Target, a HicB-like antitoxin domain protein from the Terrabacteria group: MSEKDIEYYLALPYKVVLHPAQEGGYVAEIPDLPGCLTQGETIEEAINMIQDAKVCWLRSALEDGVEIPEPGQTLDEYSGGSTFVGSQK

Starting binder, a 124-residue nanobody: QVKLEESGGGLVQAGGSLRLSCAASERTVSYYNMAWFRQAPGAEREFVAVISALGSVTYYADSVKGRFTISRDNAKVTVYLQMNNLKREDTAVYFCAVPRDYGIETDPDDVDYWGQGTQVTVSS

Predicted starting complex, target first:
Amino acid sequence: MSEKDIEYYLALPYKVVLHPAQEGGYVAEIPDLPGCLTQGETIEEAINMIQDAKVCWLRSALEDGVEIPEPGQTLDEYSGGSTFVGSQK
Amino acid sequence: QVKLEESGGGLVQAGGSLRLSCAASERTVSYYNMAWFRQAPGAEREFVAVISALGSVTYYADSVKGRFTISRDNAKVTVYLQMNNLKREDTAVYFCAVPRDYGIETDPDDVDYWGQGTQVTVSS
């Protein structure tokens, strides 16, 4: 298995969510990377800036040895919240 | 360790143009912000420009805004400073830098790596 470096994580399909800001512009965030967010005047600017923020977040996490969530990892695997699946696990 | 090597400096007449380059020794530098600073004789080192890792954000000192353009080529792990409409006040040693943090930090005390500098001299 190849080592998970920054290029491994940058290739993963992290979702970007855009929120219109009350004062104009947009806040962009990557929900699976807590605290990874930025703000831009246009959708295009916010999308470009969040990619730079993602690089910074991942670089910092790798340097600090912090576990990096992969897309969907921050959700429970049993997002239904029931125990009816627990027998397999 | 990261080594930064500037090039492109020299003597140029006022009103002229010059393009500085800074090549980094480690590919990992392509995931960091990169900056240019300068130091005139007898002065403190001052901020010139900074570019984010992917190039989506640039920021310039007021004294160079509109005349200088920072850019980068991450395939070559190189940052550039295109300097147009040069003035005698632009005479200085220009340093490439890798700032410690992600932001658009302009404080020389927060730089992790410096190049050795390249001289730019603008003649009358």
């Amino acid at each position: 298995m190849s080592e998970k470096d920054i290029e491994y994580y940058l290739a993963l399909p992290y979702k970007v969510v855009l929120h219109p800001a009350q004062e104009g512009g947009y806040v962009a965030e990557i929900p699976d990377l807590p605290g990874c967010l930025t703000q831009g005047e246009t959708i295009e600017e916010a999308i470009n800036m969040i990619q730079d923020a993602k690089v910074c977040w991942l670089r910092s996490a790798l340097e600090d040895g912090v576990e990096i969530p992969e897309p969907g990892q921050t959700l429970d695997e049993y997002s239904g919240g029931s125990t009816f699946v627990g027998s397999q696990k | 360790q990261v080594k930064l090597e500037e090039s492109g400096g020299g003597l140029v007449q006022a009103g002229g143009s010059l393009r500085l380059s800074c090549a980094a020794s480690e590919r990992t530098v392509s995931y960091y912000n990169m900056a240019w600073f300068r130091q005139a004789p007898g002065a403190e080192r001052e901020f010139v420009a900074v570019i984010s890792a992917l190039g989506s954000v640039t920021y310039y000192a007021d004294s160079v805004k509109g005349r200088f353009t920072i850019s980068r080529d991450n395939a070559k792990v190189t940052v550039y400073l295109q300097m147009n409409n040069l003035k005698r006040e632009d005479t200085a040693v220009y340093f490439c830098a890798v700032p410690r943090d992600y932001g658009i930090e302009t404080d020389p005390d927060d730089v992790d790596y410096w190049g050795q500098g390249t001289q730019v001299t603008v003649s009358s």

The site is a helical surface of the target. It combines a hydrophobic patch (Ile6, Leu10, Val55), with Met49 and Cys56 also exposed, and the polar residues Glu7, Asn48, Gln51, Asp52, Arg59 and Glu63. The binder's CDR1 meets the patch and Arg59, its CDR2 gathers around target Asp52, and Tyr102 in CDR3 rests on target Cys56.

Residues are numbered sequentially along each chain, without an antibody numbering scheme. All structures, and all verdicts on whether binding rises, falls or holds, come from computation rather than measurement. Every mutation is in the binder, and each mutant is compared with the parent, the best design up to that point.

## Mutant 1

Changing leucine 54 to arginine, glycine 55 to arginine, serine 56 to threonine and tyrosine 102 to tryptophan places predicted binding far below the parent's. No reliable complex emerges. In the parent, Leu54 lies against target Gln51, Asp52 and Val55, and Ser56 hydrogen-bonds to Asp52. Arginines might seem suited to an aspartate, but two long side chains may crowd this loop.

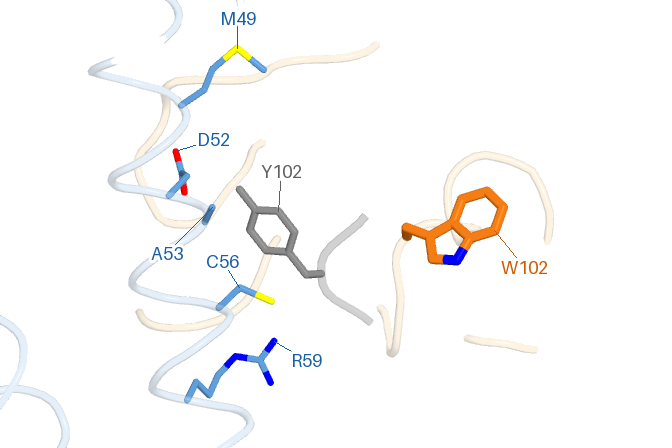
Tyrosine 102 to tryptophan, overlaid on the parent's pose, with the old side chain gray, the new one orange and target Met49, Asp52, Cys56 and Arg59 blue. Each close-up shows one of several predicted models, with close polar atoms joined by dashes; the text follows the consensus of the predictions, so the two can differ.

## Mutant 2

With tyrosine 31 to tryptophan and serine 56 to tyrosine, the binder is predicted to bind about as tightly as the parent. Trp31 still covers target Ile6, Leu10 and Val55, but packs against Glu7 where tyrosine made a hydrogen bond. Tyr56 likewise trades a side-chain hydrogen bond to target Asp52 for packing. Both keep their backbone hydrogen bonds, and the added surface plausibly offsets the losses. The parent stays.

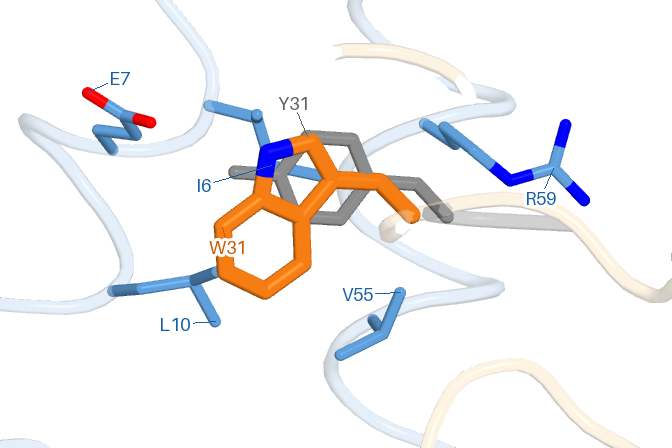
Tyrosine 31 to tryptophan beside target Ile6, Glu7, Leu10, Val55 and Arg59.

## Mutant 3

Tyrosine 31 to threonine with tyrosine 102 to phenylalanine makes for a far worse predicted binder, with no dependable placement on the target. Phenylalanine keeps the ring that meets target Cys56, whereas threonine is probably too short to span the hydrophobic patch. Position 31 is the likelier cause, though the pair does not isolate it.

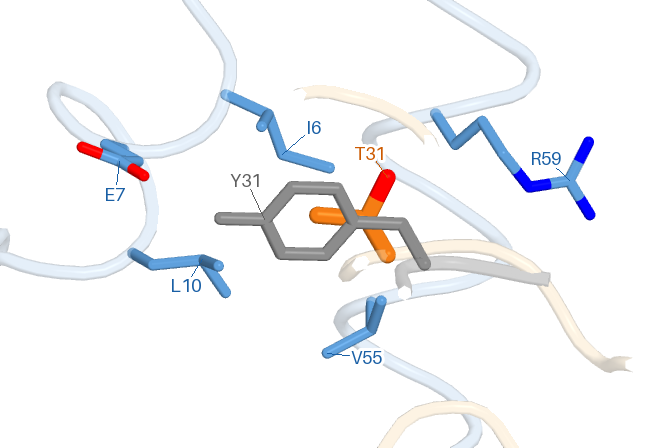
Tyrosine 31 to threonine near target Ile6, Glu7, Leu10, Val55 and Arg59.

## Mutant 4

For serine 52 to asparagine and glycine 55 to aspartate, predicted affinity declines steeply, and the binding mode is uncertain. The parent's Ser52 hydrogen-bonds to target Asp52, which Gly55 just grazes. Asparagine may be too long for that bond, and the new aspartate could repel the target's.

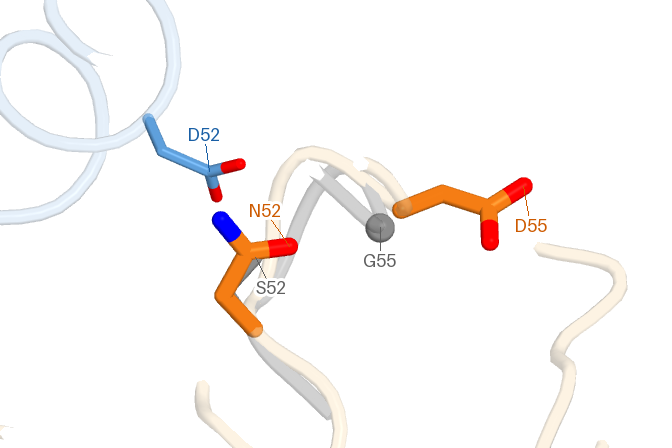
Serine 52 to asparagine and glycine 55 to aspartate, overlaid on the parent's pose by target Asp52.

## Mutant 5

With threonine 28 to serine, serine 30 to isoleucine, tyrosine 31 to tryptophan and serine 56 to tyrosine in place, predicted binding rises. Trp31 sits as in mutant 2, and Tyr56 now also reaches target Met49. Only the mutations at 28 and 30 distinguish the two mutants, yet neither position touches the target consistently, so any effect is presumably indirect, perhaps on CDR1's shape. All four mutations carry forward into the new parent.

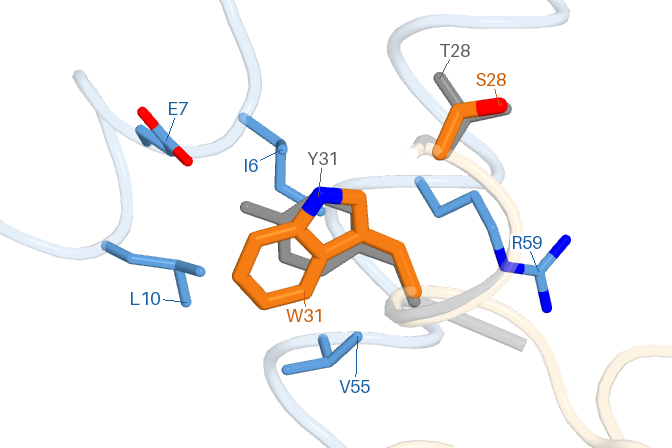
Tyrosine 31 to tryptophan and threonine 28 to serine, with target Ile6, Glu7, Leu10, Val55 and Arg59.

## Mutant 6

For tyrosine 32 to aspartate, alanine 53 to leucine, glycine 55 to alanine and tyrosine 102 to isoleucine, the model predicts severely impaired binding and settles on no clear complex. In this parent both tyrosines lie against target Arg59 and hydrogen-bond to Glu63. Neither replacement can donate that bond, and the two larger CDR2 residues may crowd target Asp52.

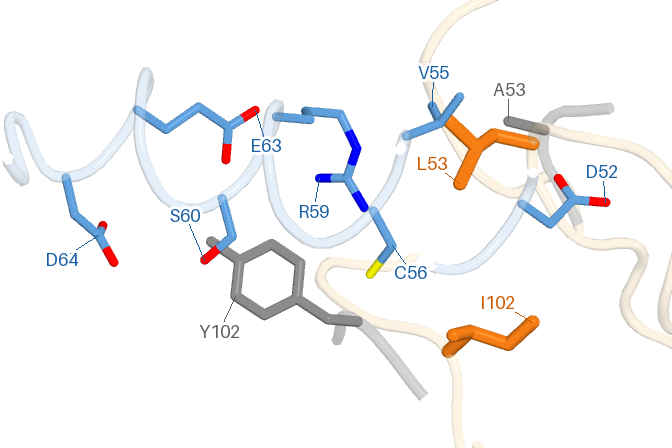
Tyrosine 102 to isoleucine and alanine 53 to leucine, overlaid on the parent's pose near target Asp52, Cys56, Arg59 and Glu63.

## Mutant 7

Leucine 54 to glycine, tyrosine 56 to arginine, arginine 100 to aspartate and tyrosine 102 to leucine together rank far below the parent in predicted binding. The docking is unreliable. Three side chains that pack against the target change at once, which could easily account for the loss. Binder Arg100 makes no lasting contact, so its part is unknown.

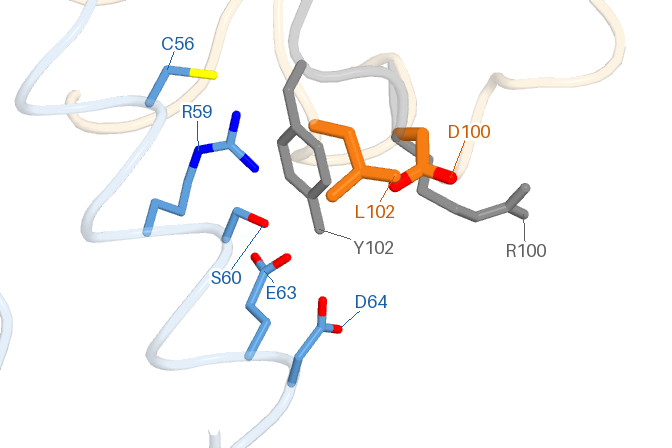
Tyrosine 102 to leucine and arginine 100 to aspartate, overlaid on the parent's pose near target Cys56, Arg59, Ser60 and Glu63.

## Mutant 8

With leucine 54 to valine and valine 57 to alanine, the binder is expected to bind much less tightly. Val54 keeps the backbone hydrogen bond and still meets target Asp52 and Val55, but no longer reaches Gln51. Ala57 still touches target Met49, with less surface to offer. Both side chains shrink, suggesting that CDR2 needs to fill this space.

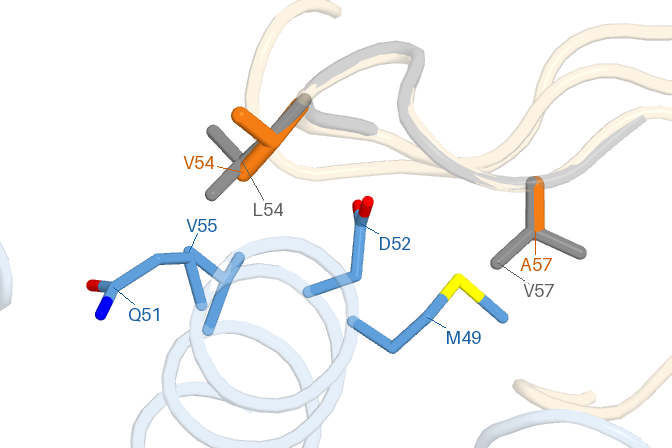
Leucine 54 to valine and valine 57 to alanine, with the parent overlaid on the mutant's pose by target Met49, Gln51, Asp52 and Val55.

## Mutant 9

Combining tyrosine 32 to tryptophan, alanine 53 to tryptophan, leucine 54 to histidine and tyrosine 102 to glutamate gives a far poorer predicted binder with no well-defined position. Tryptophan may not fit where binder Ala53 brings its backbone up to target Asp52. Glutamate at 102 would also put a negative charge near target Glu63, which the tyrosine hydrogen-bonds.

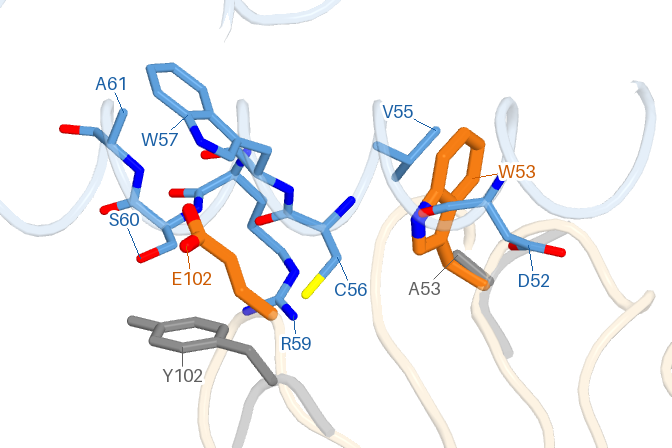
Tyrosine 102 to glutamate and alanine 53 to tryptophan, overlaid on the parent's pose near target Asp52, Val55, Cys56 and Arg59.

## Mutant 10

For leucine 54 to alanine and tyrosine 56 to arginine, computed affinity drops sharply, leaving no trustworthy structure. The parent's two side chains together cover target Asn48, Met49, Gln51, Asp52 and Val55. Any attraction between the arginine and Asp52 apparently fails to make up for disturbing that packing.

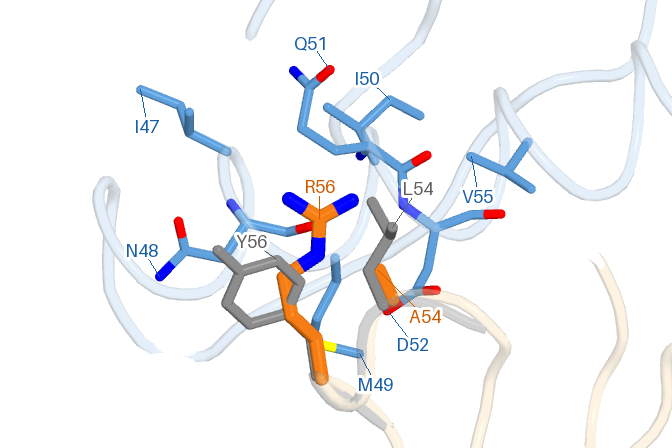
Tyrosine 56 to arginine and leucine 54 to alanine, overlaid on the parent's pose near target Asn48, Met49, Gln51, Asp52 and Val55.

## Mutant 11

With valine 57 to tyrosine and glycine 103 to glutamate in place, modelled binding improves. Tyr57 meets target Met49 as valine did, and aromatic rings often pair well with methionine. Glu103 forms no stable contact, while binder Tyr102 loses its packing on target Ser60 and its hydrogen bond to Glu63. The contacts thus leave the gain only partly explained. Both mutations pass into the new parent.

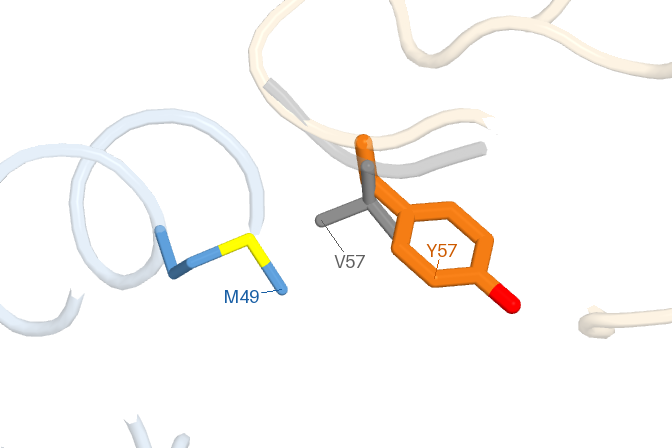
Valine 57 to tyrosine against target Met49.

## Mutant 12

The prediction for serine 52 to glycine and glycine 55 to aspartate is greatly weakened binding, with the complex unresolved. Glycine removes the hydroxyl that bonds to target Asp52, and aspartate again brings a like charge close to it. Either could be responsible.

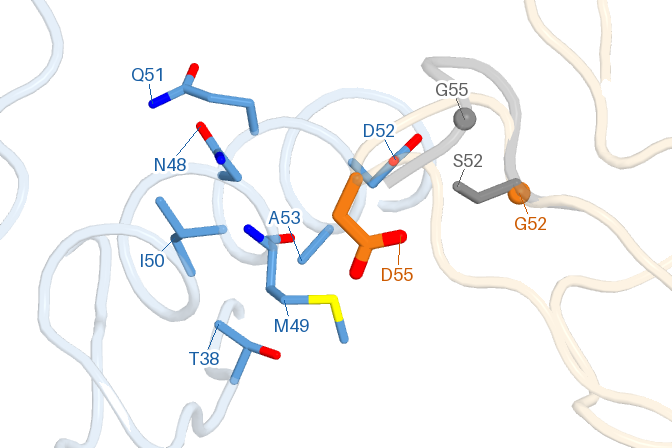
Serine 52 to glycine and glycine 55 to aspartate, overlaid on the parent's pose near target Met49, Gln51 and Asp52.

## Mutant 13

Serine 52 to phenylalanine with glycine 55 to leucine puts predicted binding far beneath the parent's, without a credible docked structure. Two small residues beside target Asp52 become bulky and nonpolar, which would remove a hydrogen-bond partner and probably crowd the carboxylate. Unlike mutants 4 and 12, this one adds no acid, so repulsion cannot explain every loss here.

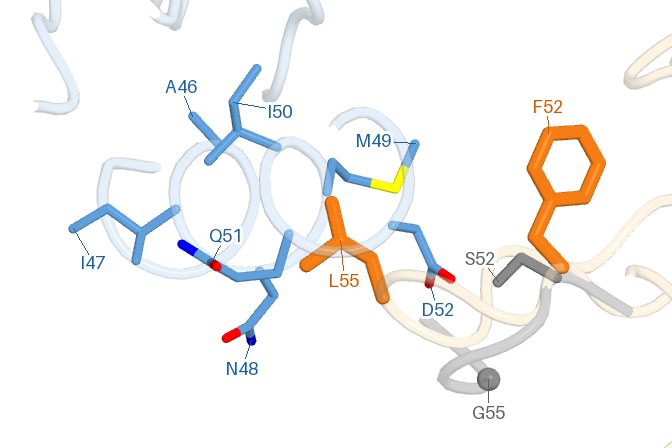
Serine 52 to phenylalanine and glycine 55 to leucine, overlaid on the parent's pose near target Asn48, Met49 and Asp52.

## Mutant 14

With arginine 27 to lysine, tryptophan 31 to isoleucine, tyrosine 32 to arginine and leucine 54 to histidine, the binder is predicted to hold the target far more weakly, in no definite orientation. Binder Arg27 only brushes target Glu7, so the other mutations look more consequential. Isoleucine offers the hydrophobic patch less surface, Arg32 would face the like-charged target Arg59, and histidine puts a polar ring by target Val55.

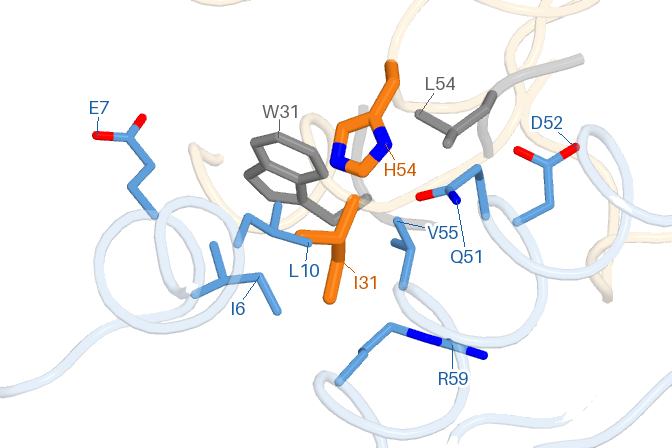
Tryptophan 31 to isoleucine and leucine 54 to histidine, with target Ile6, Leu10, Gln51, Asp52 and Val55.

## Mutant 15

Arginine 27 to phenylalanine, tyrosine 32 to glycine, alanine 53 to isoleucine and leucine 54 to glutamate make for a much worse predicted binder that the model cannot place convincingly. Glycine gives up the ring and hydroxyl that engage target Arg59 and Glu63. Glutamate replaces a nonpolar contact with a charge likely to repel target Asp52.

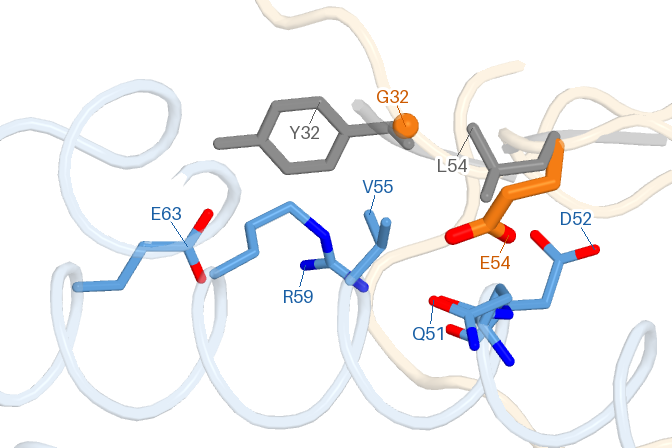
Leucine 54 to glutamate and tyrosine 32 to glycine, overlaid on the parent's pose near target Asp52, Val55, Arg59 and Glu63.

## Mutant 16

For alanine 53 to glycine and tyrosine 57 to leucine, expected affinity declines heavily. Gly53 loses the backbone hydrogen bond to target Asp52 and only skims it, perhaps because glycine loosens the loop. Leu57 still meets target Met49, but without a ring. Their shares of the loss cannot be separated.

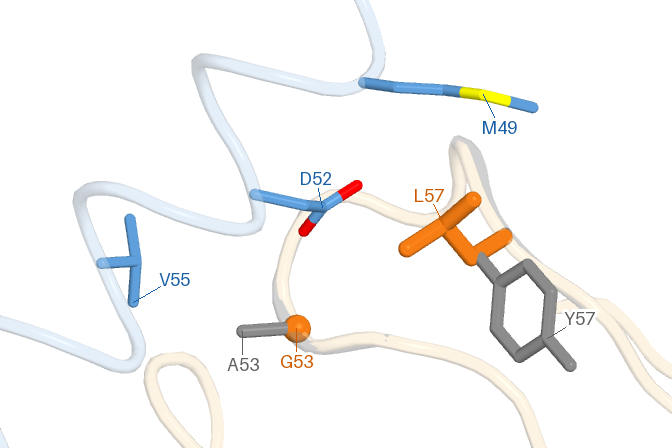
Tyrosine 57 to leucine and alanine 53 to glycine beside target Met49, Asp52 and Val55.

## Mutant 17

With asparagine 33 to tyrosine and isoleucine 104 to glycine in place, predicted binding rises. Asn33 had no regular target contact, whereas Tyr33 packs against target Cys56, which binder Tyr102 now leaves. Position 104 stays off the interface. The new ring may cover the cysteine better, though glycine could also help by relaxing CDR3. Both mutations are kept.

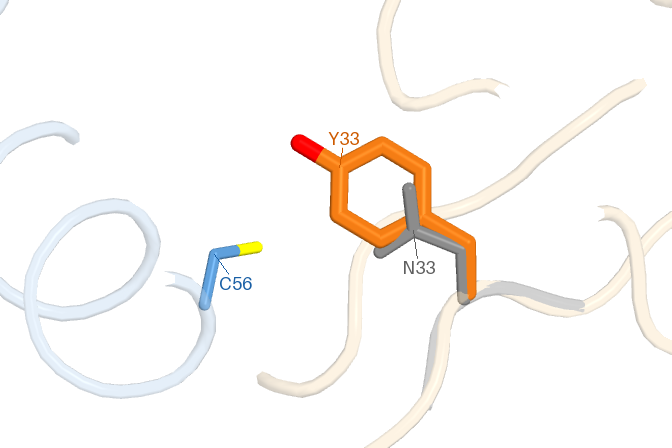
Asparagine 33 to tyrosine against target Cys56.

## The resulting design

Mutant 17 is the best design overall and is predicted to bind far better than the starting nanobody, with a confidently modelled interface. It combines the mutations of mutants 5, 11 and 17.

Final binder: QVKLEESGGGLVQAGGSLRLSCAASERSVIWYYMAWFRQAPGAEREFVAVISALGYYTYYADSVKGRFTISRDNAKVTVYLQMNNLKREDTAVYFCAVPRDYEGETDPDDVDYWGQGTQVTVSS

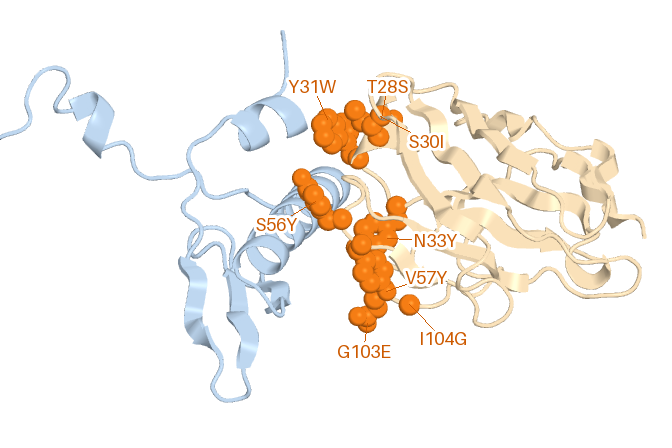
The final complex, with the target pale blue, the binder pale orange and side chains that differ from the start as orange spheres.

## What the target favors

The predictions favor aromatic side chains around a compact CDR2 turn, although mutations always came in groups and individual preferences are inferred. Binder position 31 suits tryptophan or tyrosine over target Ile6, Leu10 and Val55. Tyr32 supplies a ring for target Arg59 and a hydroxyl for Glu63. Tyrosines at binder positions 33, 56 and 57 cover target Cys56, Asn48 and Met49 respectively.

Target Asp52 is the center of the hydrogen bonding, engaging the binder's Ser52 and the backbone at 53, 54 and 56. The predictions favor keeping Ser52, Ala53 and Gly55 as they are, with Leu54 reaching target Gln51 and Val55. Every mutant altering one of these four fares far worse. So does every mutant replacing binder Tyr102, although it is no longer a main contact at the end. The changes to avoid are bulk or charge within that turn, smaller side chains at 31, 54 or 57, and loss of the tyrosine at 32.